Q: The target is an Lrp/AsnC ligand binding domain-containing protein from Chloroflexota.

Target sequence: MANKAYILVTTETALTQSVVKRLKEVHAVVDVHEVLGPYDIVVEIEAPTHEDLVAALRHDIRPIKGVTSTVTCTWL

Starting minibinder: SAERYIRIIESALRLVQRHHGPGSAEARLARFLHDLTVRRLRAERSEEGRRRIARGYLSVARVLLARPPQ

The two are predicted to dock like this:
Amino acid sequence: MANKAYILVTTETALTQSVVKRLKEVHAVVDVHEVLGPYDIVVEIEAPTHEDLVAALRHDIRPIKGVTSTVTCTWL
Amino acid sequence: SAERYIRIIESALRLVQRHHGPGSAEARLARFLHDLTVRRLRAERSEEGRRRIARGYLSVARVLLARPPQ
Repeated sequence: MANKAYILVTTETALTQSVVKRLKEVHAVVDVHEVLGPYDIVVEIEAPTHEDLVAALRHDIRPIKGVTSTVTCTWL
Repeated sequence: SAERYIRIIESALRLVQRHHGPGSAEARLARFLHDLTVRRLRAERSEEGRRRIARGYLSVARVLLARPPQ
């Protein structure tokens, strides 16, 4: 059974569109939506395990150029 | 005042909870943002700032409500 999480992303203003483009290339990412502040993007991710969700966040999402912060709400 | 906007975002939260279920990932995100947004609304002094803060919450709620229920 797949695990799902939503990630709230803030970006450098000039880089939001490039972050959206890069997010759509991440395997774990199901959907990407630009939203109105205080966050810039809502990302839906899915993976086979919780550990895979954490790995996708740490290795595939947070390093994207332009991402300034992330908040993951589903395991809070 | 802040209370008008708090009632508006509370209504949106309840819609997300009904649509997806209170234990859903969508409801958890909406609840986290709701609690944060209430604090921001109460700290804001201007009507225009409050409207902008509430619009931000509603934009996320709209995204979540567009997703089919589980």

A: Every structure here is a prediction, and every binding outcome is computed from those structures rather than measured.

Q: What does H19R do in the binder's first helix?

A: It is predicted to strengthen binding greatly. Neither histidine nor arginine makes a lasting contact with the target here, so the contacts don't explain the gain. An effect on the binder's own fold or overall charge is possible. This mutant becomes the incumbent, the design that new mutants are built on and compared with.

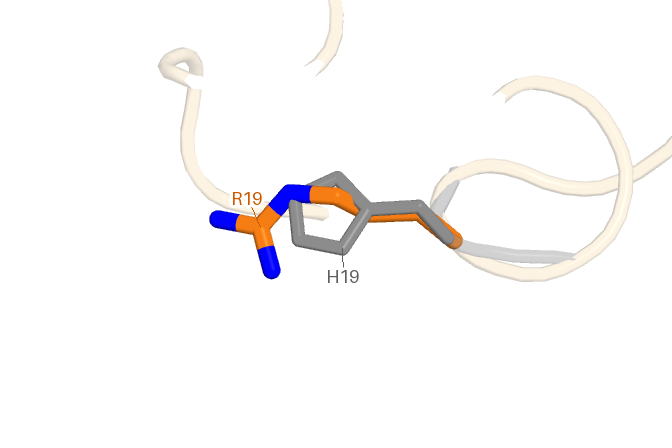
Binder mutation H19R, with no target residue near enough to draw; close-ups show the old side chain in gray, the new in orange and target residues in blue. These views use one predicted model apiece and draw its polar contacts as dashes; the description keeps to bonds found in a majority of the models.

Q: How does L36E, in the binder's second helix, fare?

A: The calculation favors it. Leucine only grazes target Y39, whereas glutamate rests against that tyrosine and hydrogen-bonds to it. Binder R28 also picks up packing against target T74, a contact seen in the starting design too. The likely benefit is that glutamate offers both a short hydrocarbon stretch for packing and a polar tip for bonding. L36E joins H19R in the incumbent.

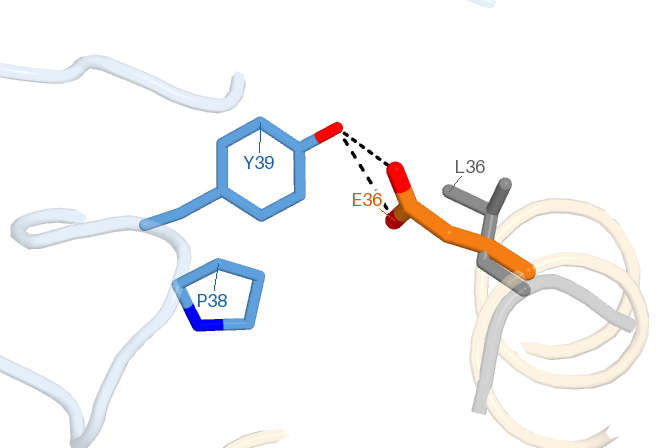
Binder mutation L36E beside target P38 and Y39.

Q: What about A54V, in the third helix?

A: A54V is computed to be favorable. Neither residue has a persistent partner on the target, leaving the reason unclear. The larger valine might alter how the binder's helices fit together, but that is conjecture. The incumbent now carries H19R, L36E and A54V.

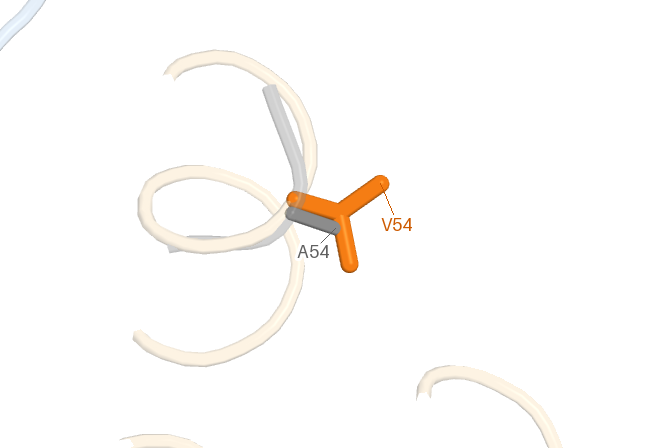
Binder mutation A54V, with no target residue close enough to show.

Q: And I9V, in the first helix?

A: Predicted binding is essentially unchanged. Valine is a carbon shorter than isoleucine but similarly branched and hydrophobic, and neither engages the target consistently. The incumbent keeps I9.

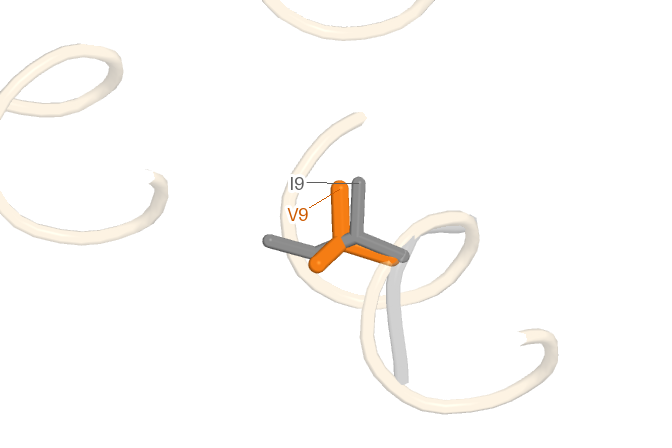
Binder mutation I9V, with no target residue in drawing range.

Q: What happens with R40W, in the second helix?

A: The calculation is indifferent to it. Tryptophan lies against target P38 just as arginine does, while binder L33 loses touch with target L8. This proline, in a target loop, seems to accept either a long chain or a flat ring, with no evident need for the positive charge. R40 stays.

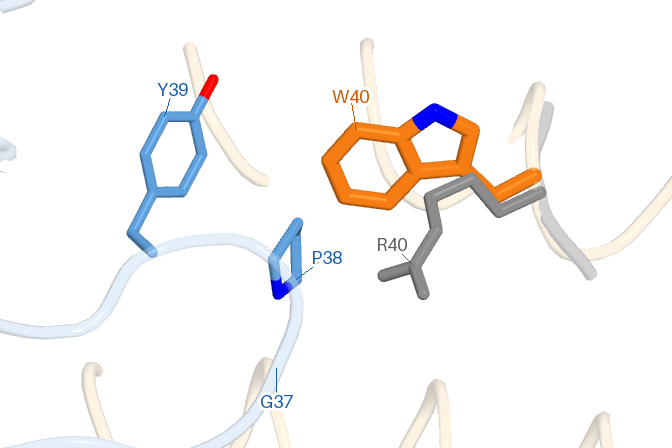
Binder mutation R40W near target G37, P38 and Y39.

Q: How does L33F, in the same helix, compare?

A: It is computed to be neutral. Leucine contacts target L8 and Y39; phenylalanine keeps Y39 but trades L8 for P38, and binder S59 gains packing against target V35. The ring appears to redistribute hydrophobic contact toward the target's loop without a net benefit. The mutation is not kept.

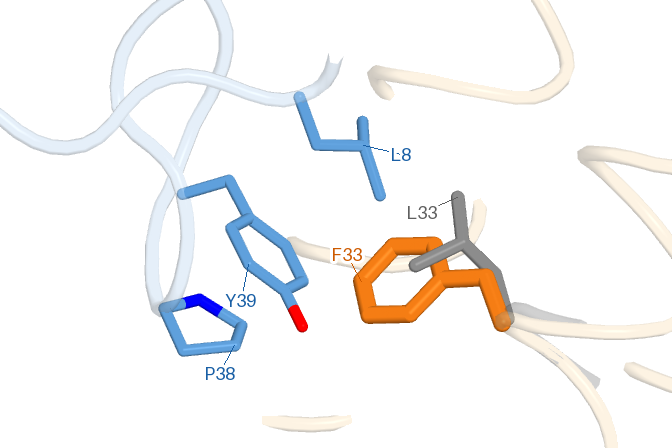
Binder mutation L33F with target L8, P38 and Y39.

Q: What is the effect of R50Y, in the third helix?

A: It leaves predicted binding about where it was. Replacing a positive charge with an aromatic ring is a substantial chemical change, but neither side chain settles against the target. The incumbent retains R50.

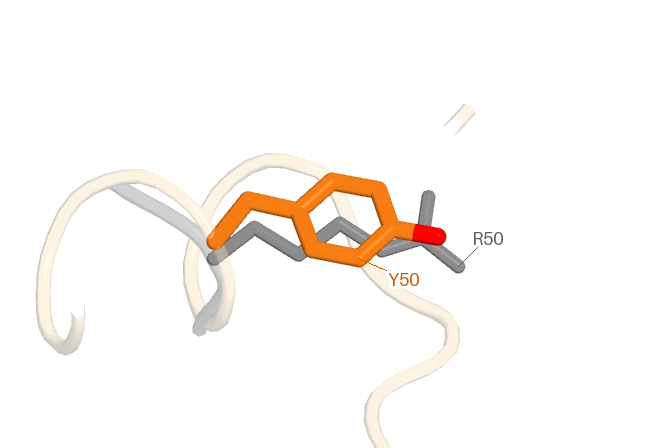
Binder mutation R50Y, with no target residue nearby to display.

Q: And S59L, further along that helix?

A: S59L is predicted to weaken binding severely. In the incumbent, serine sits against target L36 and hydrogen-bonds to its backbone. The mutant cannot be placed on the target with confidence, so its contacts are unknown. Leucine has no hydroxyl to make that bond and may be too bulky for so close an approach; this mutant cannot separate the two causes. S59 remains.

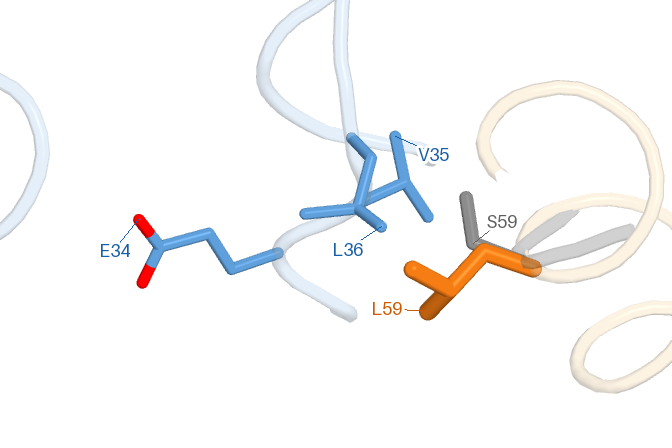
Binder mutation S59L, overlaid on the incumbent's pose, beside target E34, V35 and L36.

Q: What does F32M do in the second helix?

A: It makes little difference to the calculation. Phenylalanine covers target L8, V71 and C73, and methionine keeps only V71 and C73. Binder L29 also loses target C73, and binder L33 loses target L8. A flexible hydrophobic chain apparently serves well enough here despite the sparser packing. The incumbent keeps F32.

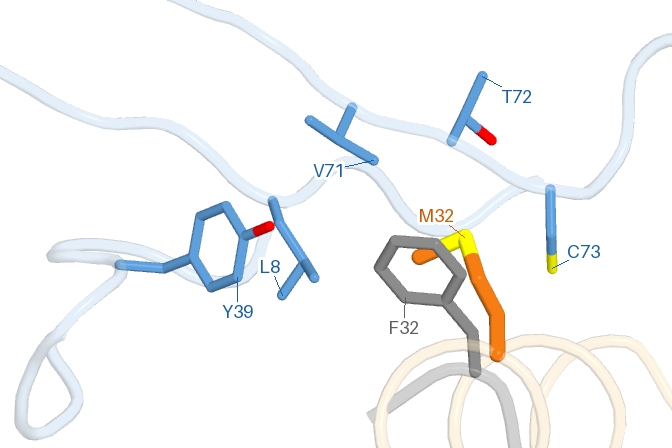
Binder mutation F32M among target L8, Y39, V71, T72 and C73.

Q: How about L29Q, a helical turn earlier?

A: The calculation strongly disfavors it. Leucine nestles against target Y6, L8 and C73, a largely nonpolar patch, whereas the glutamine mutant has no reliable predicted placement. Burying an amide there would probably cost it its hydrogen bonds to water with little to replace them. L29 is retained.

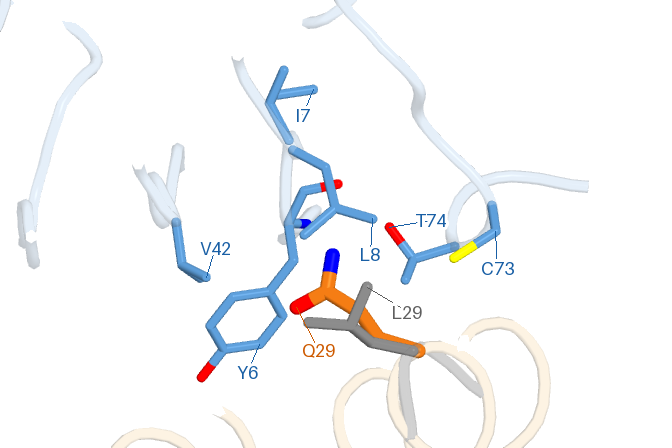
Binder mutation L29Q, superimposed on the incumbent's pose, with target Y6, I7, L8, V42, C73 and T74.

Q: What comes of E26Q, also in the second helix?

A: It is computed to be highly unfavorable. Glutamate forms a salt bridge with target K4, and both packs against and hydrogen-bonds to target Y6. Glutamine preserves the Y6 contacts but loses the salt bridge, and binder R67 now lies near the similarly positive target K4.

Because the shape hardly changes, the negative charge is probably what matters. Pairing with K4 seems to outweigh the incumbent's awkward proximity between binder E26 and negative target E44. E26 stays.

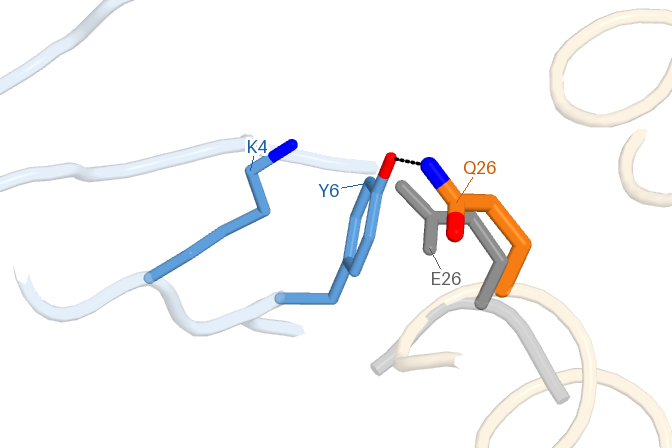
Binder mutation E26Q next to target K4 and Y6.

Q: What about R28K, in that same helix?

A: Predicted binding holds roughly steady. Arginine lies along target T74 and hydrogen-bonds to its backbone, while lysine merely brushes target C73 and T74. Either that bond contributes little or the retained positive charge compensates. The incumbent keeps R28.

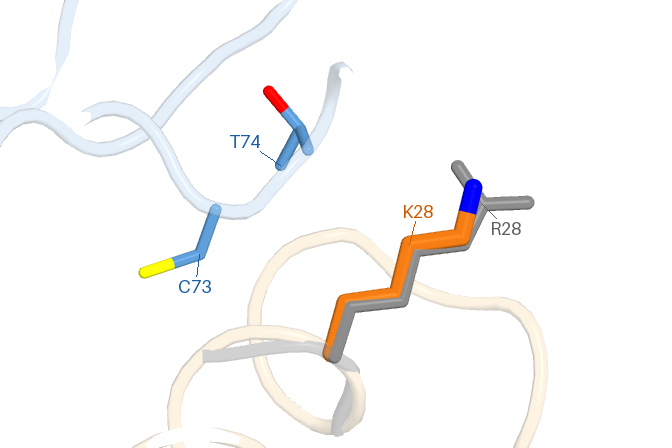
Binder mutation R28K beside target C73 and T74.

Q: How does the binder respond to L29F?

A: This mutation is predicted to weaken binding sharply. Phenylalanine still reaches target Y6 and L8 but loses leucine's contact with C73, and binder F32 loses target L8. Those contacts also vanish in the neutral F32M mutant, so their loss alone is an incomplete explanation. The larger, rigid ring may simply fit poorly. Taken with L29Q, this suggests the site needs leucine's shape as well as its hydrophobicity. L29 stays.

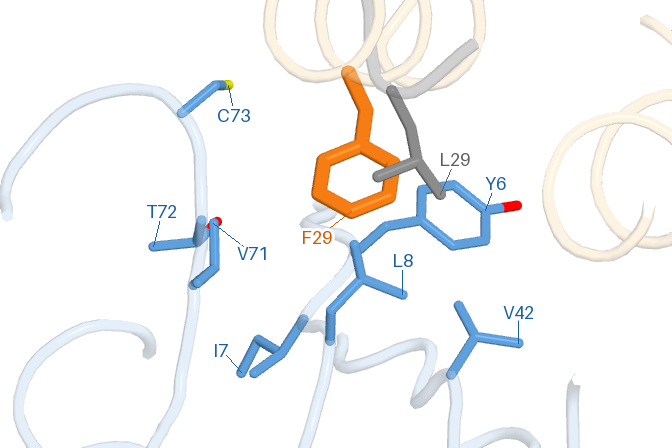
Binder mutation L29F with target Y6, I7, L8, V42, V71, T72 and C73.

Q: What does reversing a charge with R28E do?

A: It is neither favored nor disfavored by the calculation. Like lysine, glutamate gives up arginine's packing and backbone hydrogen bond at target T74, and only skims target C73 and T74. Since opposite charges fare alike, neither the positive charge nor that bond appears important. The mutation is not carried forward.

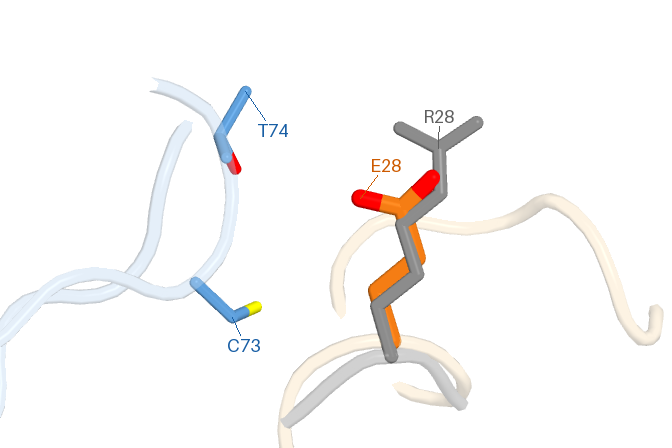
Binder mutation R28E near target C73 and T74.

Q: And R67K, in the loop after the binder's third helix?

A: The computed outcome is much the same as the incumbent's. Lysine reproduces arginine's salt bridges with target D31 and E44, so this acidic pair seems content with either long, positive side chain. Neither removing nor reversing the charge is tested, which leaves its worth uncertain. R67 remains.

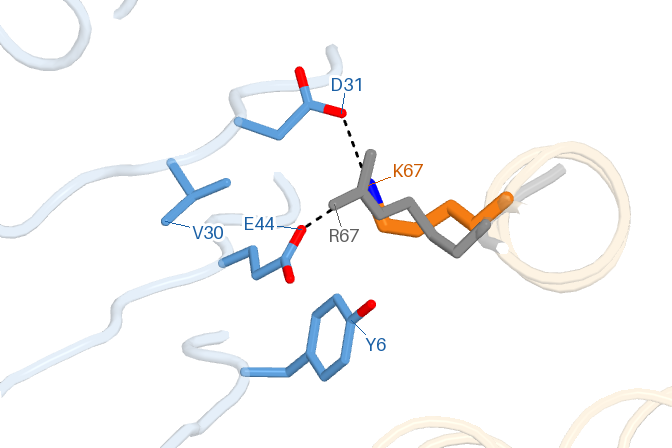
Binder mutation R67K with target Y6, V30, D31 and E44.

Q: What is the result of L29N?

A: L29N is heavily disfavored by the calculation. No trustworthy arrangement of the complex emerges to compare with leucine's packing on target Y6, L8 and C73. Asparagine resembles leucine in outline but is polar, which supports the inference from L29Q and L29F that this spot needs both a good fit and a nonpolar surface. The incumbent stands.

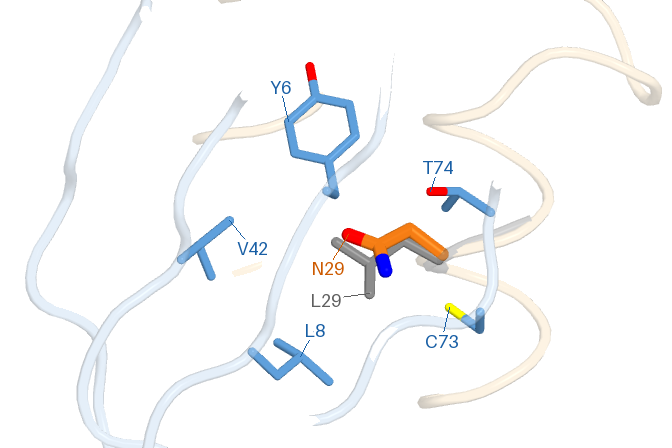
Binder mutation L29N, placed on the incumbent's pose, with target Y6, L8, V42, C73 and T74.

Q: Which design comes out best overall?

A: The one carrying H19R, L36E and A54V, which is predicted to bind far more strongly than the start and has a confidently modelled interface.

Its sequence: SAERYIRIIESALRLVQRRHGPGSAEARLARFLHDETVRRLRAERSEEGRRRIVRGYLSVARVLLARPPQ

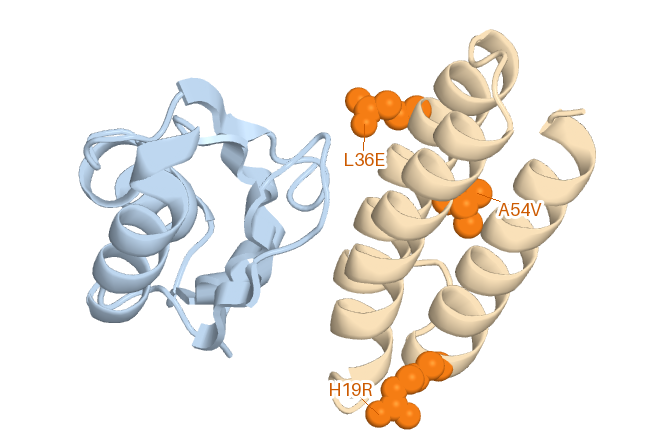
The whole final complex, with the target in pale blue, the binder in pale orange and the side chains changed from the start as orange spheres.

Q: What does this target want from a binder?

A: The predictions favor a pair of helices laid across the target's strands and neighboring loops, with well-fitted hydrophobic packing supported by specific polar contacts. Three binder positions are especially sensitive. Position 29 favors leucine against target Y6, L8 and C73. Position 26 favors a negative glutamate that pairs with target K4 and bonds to Y6. Position 59 favors a small serine bonded to the backbone of target L36. The changes to avoid are an amide or a bulky ring at 29, loss of the charge at 26, and a large hydrophobic residue such as leucine at 59.

Around these, the calculation prefers glutamate to leucine at binder position 36, facing target Y39. It accepts phenylalanine or methionine at 32, leucine or phenylalanine at 33, arginine or tryptophan at 40, either charge at 28, and arginine or lysine at 67, opposite target D31 and E44. Binder A25, V60, V63 and L64 supply further packing, though their tolerance is untested.

Away from the contact surface, the predictions also favor binder R19 and V54, for reasons the contacts do not reveal.